The target is Peptidase A31, a hydrogen uptake protein.

Target sequence: MKITVLGIGNILLKDEGVGVRVVEHLKKYNLPKEVELIDGGTATASLFPIFTETDHLIVIDAVKGKMSPGTIYQLGLNDLMPTKKASISLHDLGLLEALDMAKKIGKSPRSVVIFGIEPKEIDWGMELTPEINQKLPEIIRLVTEKIEEFLNS

Starting minibinder sequence: MSKKEKLLEKILEEIAKGLNDDLGEIYEDYRRSGGDKEEFVRLMRELKAEVEEEVKKNRGIMEVEQLYLIQAIDYLIEEALA

Computed backbone of the complex, before any changes:
């Protein structure tokens, strides 16, 4: 069993880097050996091999859903498949395309969970806004709870 | 069913079908049936507040259905006030 925790985002753009920051903090935890932490950065084209080797995928990313900053979304793969007029800006289309390609060749993960975080600011800067930074403990708890859920399934 | 419950059911149906193009017709049909603009906006705001309260009860975690519902409600409020 392989559980991959993938952080996505640009750490040069304040809250857009939240996914990567969560993964950085998780490296300090004593996680089960089944867990692999991946800093995906902004290179979504290189994610395809990771998906073909993963049983359970947890993604953390900044997601614009037009809600208040710090809102945490829990999304599945089918919730992100594009429709003509579904949500305008819930997720990066490059990630969805890579996951869809893995599915088409029969090598997709058994489950995909995406924790989306509504950003406060996406602008030049190496630090999360204070509001998003204050959410990190809660986001980390949700990720570790999901890991345990997968280990016990 | 109340007017609010009927409107919610129509919104959920459009979301489930992925036919966001028909979402705008909900307000137009409401007005065509003699419905009041101010009442419509009030009902939409009440629905939004109810969804936001459910999110708070769920530790602030928003499920995709709740997200899409709030976005649809916001669209309808904007259309009615346009």

Every structure and binding effect described here is predicted by computation, not measured.

The first variant carries the binder mutations N20Q and R59L, and it ranks lower than the starting sequence. Binder loop residue Asn20 originally hydrogen-bonds to the backbone of target Lys85, while binder Arg59 forms a salt bridge with target Glu145. Glutamine moves the amide farther out and leucine removes the charge. Either could hurt, but the model cannot place this variant reliably, so its contacts are unknown.

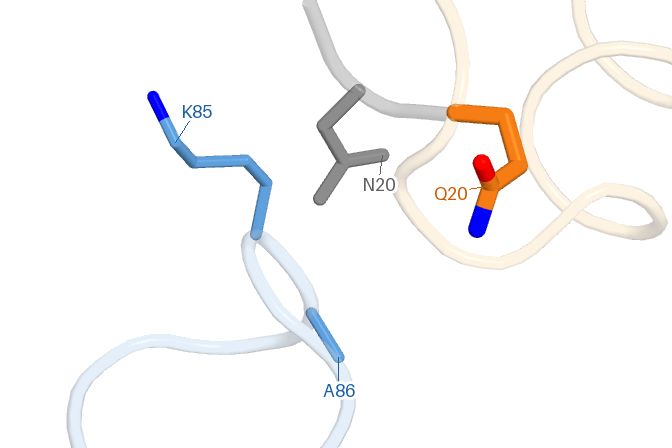
N20Q, overlaid on the earlier pose near target Lys85 and Ala86, with the old side chain gray, the new one orange and target residues blue. These views use one predicted model apiece and draw its polar contacts as dashes; some don't hold up in repeat predictions, and the text doesn't count them.

Combining D21R, L67F and Y68W is predicted to weaken binding. In the parent sequence, Asp21 pairs with target Lys85, so arginine may turn attraction into repulsion. On binder helix 4, Leu67 rests against target Gly65, Met67 and Tyr73, and Tyr68 grazes target Asp79 and Ser87. Bulkier rings might crowd these sites, though there is no dependable complex to check.

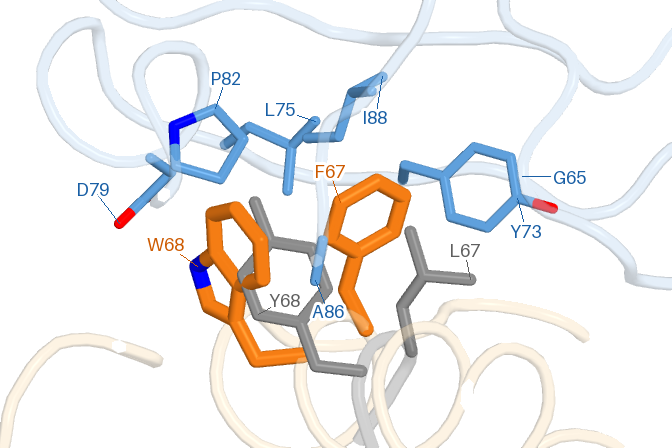
L67F and Y68W among target Gly65, Tyr73, Asp79 and Ile88.

The Y68G and Q71L variant is inferior by the score, and its placement is uncertain. Binder Gln71 hydrogen-bonds to target Ser87 and the backbone of target Gly65, which a leucine side chain cannot do. Glycine removes the ring at binder position 68 and may also loosen helix 4.

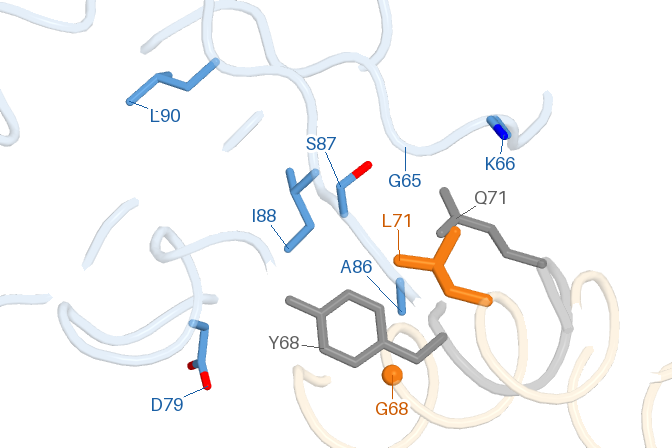
Q71L and Y68G with target Gly65, Lys66, Asp79 and Ser87.

With V64S, L67E and Y68H, the design is less likely to bind, by the model. In the parent sequence, Val64 lies against target Leu75 and Asp79, and Leu67 covers a largely nonpolar patch. Burying a glutamate there would probably be costly, but the variant has no trustworthy pose, and any of its mutations could contribute.

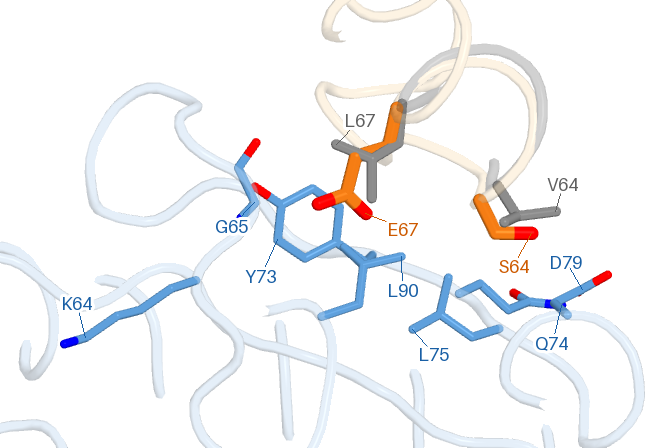
L67E and V64S, overlaid on the earlier pose beside target Gly65, Tyr73, Leu75 and Asp79.

D21Q with V64K ranks lower. Glutamine gives up the charge that pairs with target Lys85, and lysine puts a long, charged chain where valine meets target Leu75 and Asp79. Lysine could in principle pair with that aspartate, but no reliable binding mode emerges.

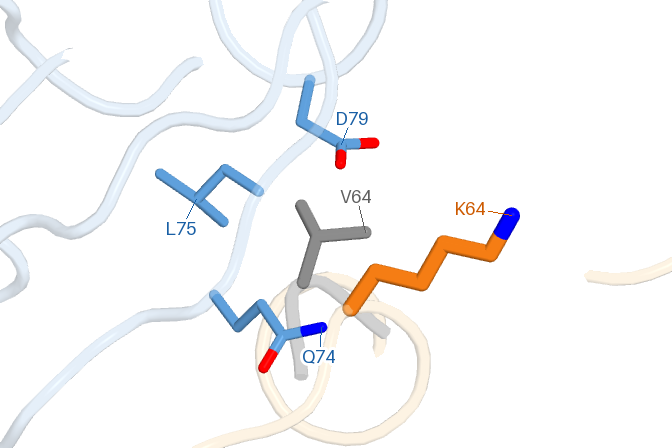
V64K beside target Gln74, Leu75 and Asp79.

Weaker binding is predicted for R59Q with I61H. Binder Arg59 sits near the like-charged target Arg141, so glutamine could relieve some repulsion, but it forfeits the salt bridge to target Glu145. Histidine is also more polar than binder Ile61, which leans on target Leu142. The new contacts cannot be resolved.

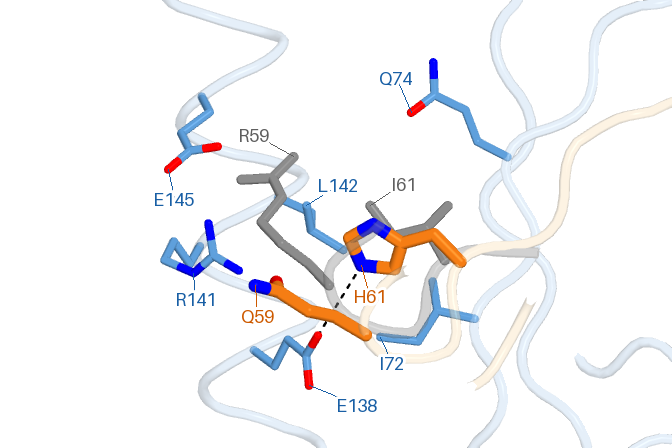
I61H and R59Q near target Arg141, Leu142 and Glu145.

At the same positions, R59N and I61M give a variant that is inferior by the score, with no convincing placement. Methionine keeps position 61 nonpolar, although it is more flexible than isoleucine. The loss of Arg59 is a plausible common thread, but it has not been separated from the accompanying mutations.

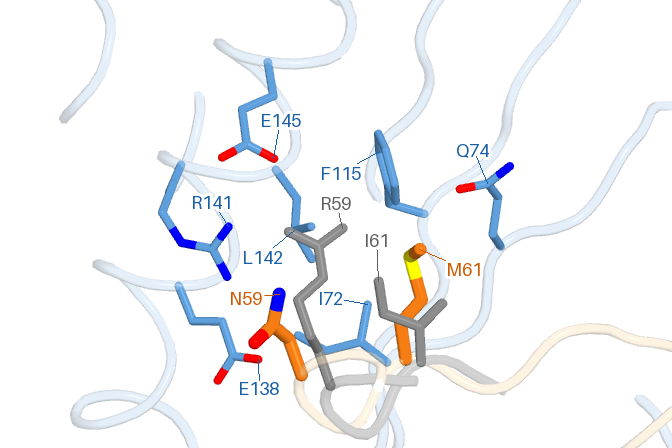
I61M and R59N with target Ile72, Arg141, Leu142 and Glu145.

N20S together with V64A is predicted to strengthen binding greatly, and this variant becomes the parent sequence. Binder Ser20 loses the asparagine's hold on target Lys85, while Ala64 keeps contact with target Asp79 but leaves Leu75. These losses do not explain the gain. However, binder Tyr68 now hydrogen-bonds to the backbone of target Asp79, and both it and Leu67 reach target Ile88. Smaller side chains may let helix 4 settle better, though neither mutation can be credited alone.

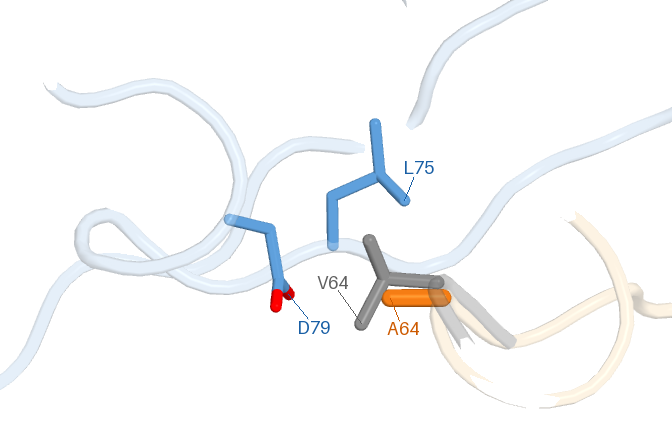
V64A next to target Leu75 and Asp79.

Adding M62W and E63R makes the design far less likely to bind, by the model. Binder Met62 nestles among target Met67, Thr71 and Tyr73, and its backbone hydrogen-bonds to that of target strand residues Ile72 and Gln74. Binder Glu63 only brushes Gln74. A rigid tryptophan might disrupt the backbone pairing, but the variant's pose is too uncertain to tell.

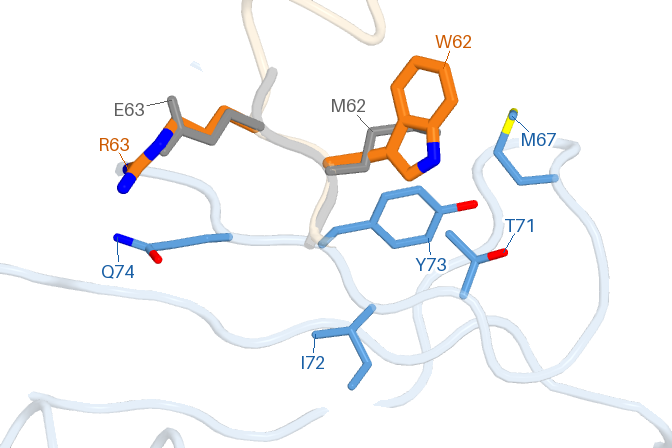
M62W and E63R beside target Met67 and Thr71 through Gln74.

The I61Y and Y68F variant ranks below the parent sequence. Binder Tyr61 adds contacts with target Ile72 and Gln74 while keeping Leu142, and binder Arg59 gains a backbone hydrogen bond with target Arg141. Phe68 lies against target Asp79 and Ile88 but lacks the hydroxyl needed to bond to the Asp79 backbone. That loss may outweigh the added contacts, or tyrosine may fit position 61 poorly.

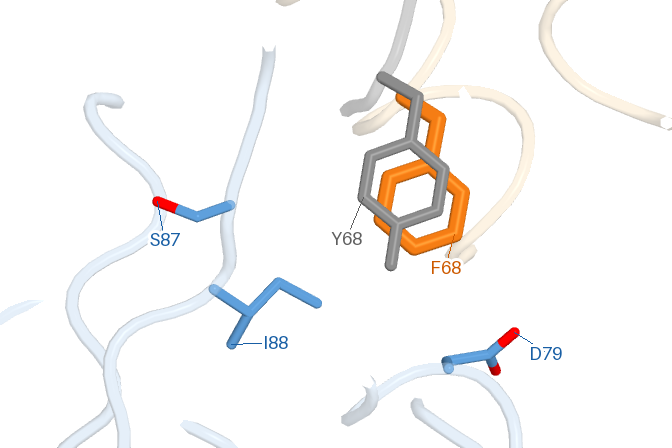
Y68F with target Asp79, Ser87 and Ile88.

The pairing of E63N and L67V is superior by the score, and both mutations are carried forward. Binder Asn63 stays peripheral, skimming target Gln74 and now Leu75. Val67 retains the leucine's contacts with target Gly65, Tyr73 and Ile88 but no longer reaches target Met67. The contacts offer no clear explanation, though a compact side chain at 67 or the loss of charge at 63 may help.

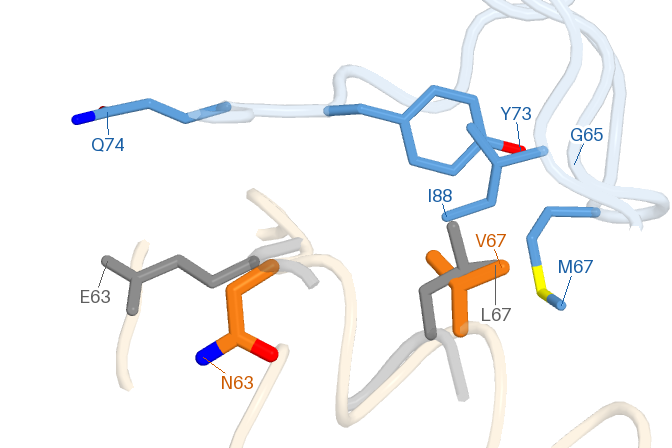
L67V and E63N among target Gly65, Met67, Tyr73, Gln74 and Ile88.

A variant with G18K, L19S and A72Y ranks higher and becomes the new parent sequence. Binder Ala72 had no lasting contact, whereas Tyr72 hydrogen-bonds to target Thr83 and lies over Lys85 and Ala86. In the binder loop, Lys18 meets target Met81, where glycine only grazed Thr83 and Lys85, and position 19 shifts its faint contact from target Lys85 to Thr83.

Unchanged residues respond too. Binder Ser20 now rests against target Lys85 and hydrogen-bonds to the backbone of Lys84 and Lys85, while binder Asp21 loses its salt bridge. A broader grip on this target loop seems to repay that loss, with the credit going to the mutations as a group.

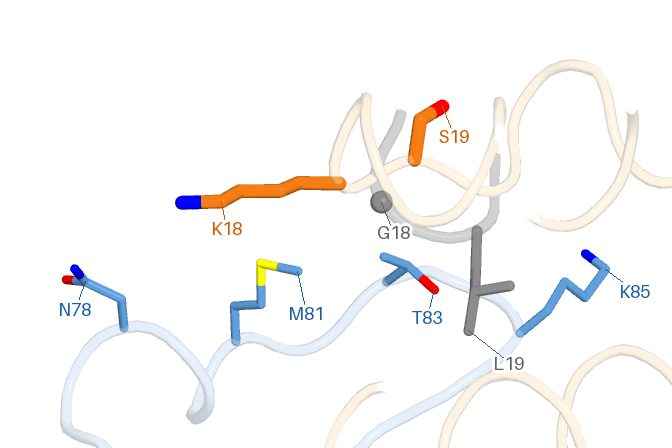
G18K and L19S near target Asn78, Met81, Thr83 and Lys85.

Q71E with Y72A is predicted to weaken binding sharply. In the parent sequence, Gln71 bonds to the backbone of target Gly65 and Ser87 and contacts Lys66 and Ala86. Glutamate gains a salt bridge to Lys66 and still bonds to Ser87, but loses Gly65 and Ala86. Alanine gives up the tyrosine's contacts, and binder Ser20 also lets go of the target, suggesting that these interactions support one another.

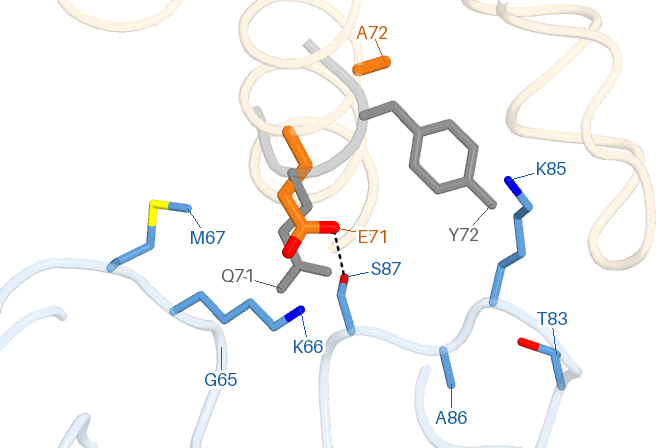
Q71E and Y72A with target Gly65, Lys66, Thr83, Lys85 and Ser87.

The combination of L23M, Y68H and Q71M is far inferior by the score and yields no credible complex. In the parent sequence, Leu23 on helix 2 contacts target Lys85, while Tyr68 bonds to the backbone of target Asp79 and Met81 and covers Ala86, Ser87 and Ile88. Histidine is probably too short to replace it, and methionine lacks the hydrogen-bonding amide of binder Gln71.

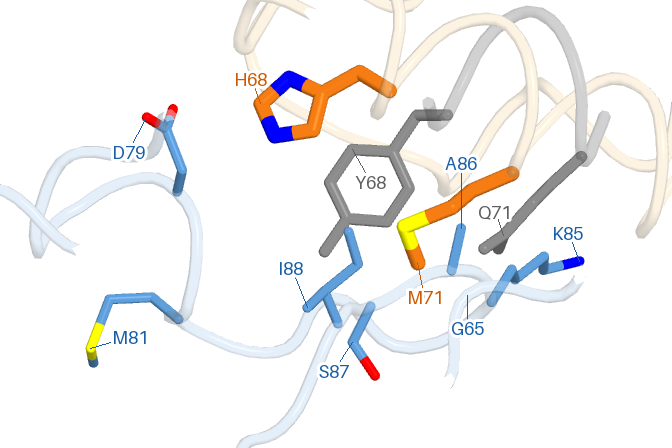
Q71M and Y68H among target Gly65, Asp79, Met81 and Ser87.

With R59A and V67L, binding is less likely, by the model. Binder Ala59 loses the salt bridge to target Glu145 and only just reaches Glu138. Binder Leu67 regains target Met67, but its neighbor Tyr68 loses contact with target Ser87. The missing charge, a nudge from the larger leucine, or both could be responsible.

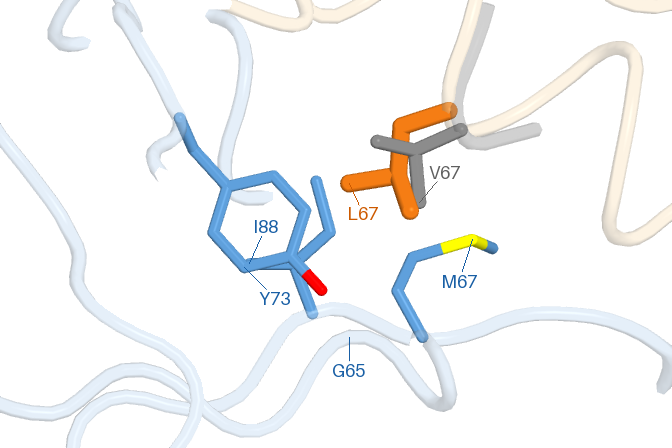
V67L beside target Gly65, Met67, Tyr73 and Ile88.

K18Y with Y68L ranks lower. Binder Tyr18 keeps the contact with target Met81, lies against Asn78, and adds hydrogen bonds to Asp79 and the Asn78 backbone. Of the tyrosine's partners at position 68, however, leucine keeps only target Ile88, and binder Tyr72 slips off target Lys85. The gains at 18 apparently do not make up for the loss of Tyr68.

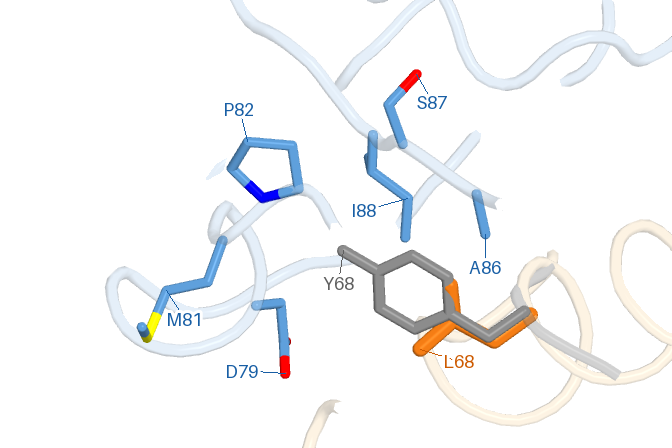
Y68L with target Asp79, Met81, Ala86, Ser87 and Ile88.

The best design overall carries G18K, L19S, N20S, E63N, V64A, L67V and A72Y. It ranks far higher than the starting sequence, and its interface is predicted with confidence.

Final sequence: MSKKEKLLEKILEEIAKKSSDDLGEIYEDYRRSGGDKEEFVRLMRELKAEVEEEVKKNRGIMNAEQVYLIQYIDYLIEEALA

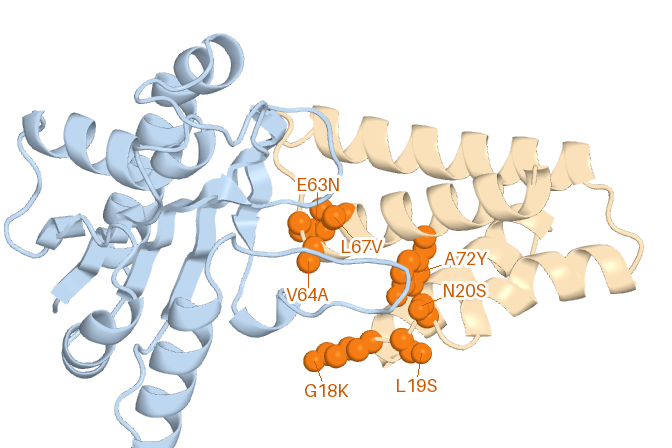
The whole final complex, with the target pale blue, the binder pale orange and side chains that differ from the start as orange spheres.

The predictions favor a binder that offers hydrogen bonds to this target's exposed backbone, especially from Asp79 to Ser87. On binder helix 4, that means tyrosine at 68, combining a broad ring with a hydroxyl, a neutral glutamine at 71 linking target Gly65 and Ser87, and tyrosine at 72 reaching target Thr83. Binder Ser20 adds bonds to the same loop, while binder Leu23 and Tyr75 flank target Lys85 and binder Lys18 meets target Met81.

Elsewhere, the predictions favor nonpolar side chains of modest size: alanine at binder position 64, valine at 67, isoleucine at 61 against target Leu142, and isoleucine at 70 against target Met67. They also favor keeping binder Met62, whose backbone pairs with the target strand, and binder Arg59 opposite target Glu145.

They disfavor replacing Tyr68, Gln71 or Arg59, putting charge at 64 or 67, and placing aromatic rings at 61, 62 or 67. Because the mutations come in groups, each preference is an inference. Across them, an added salt bridge or extra contact is not predicted to pay when the same variant gives up hydrogen bonds to the target's backbone.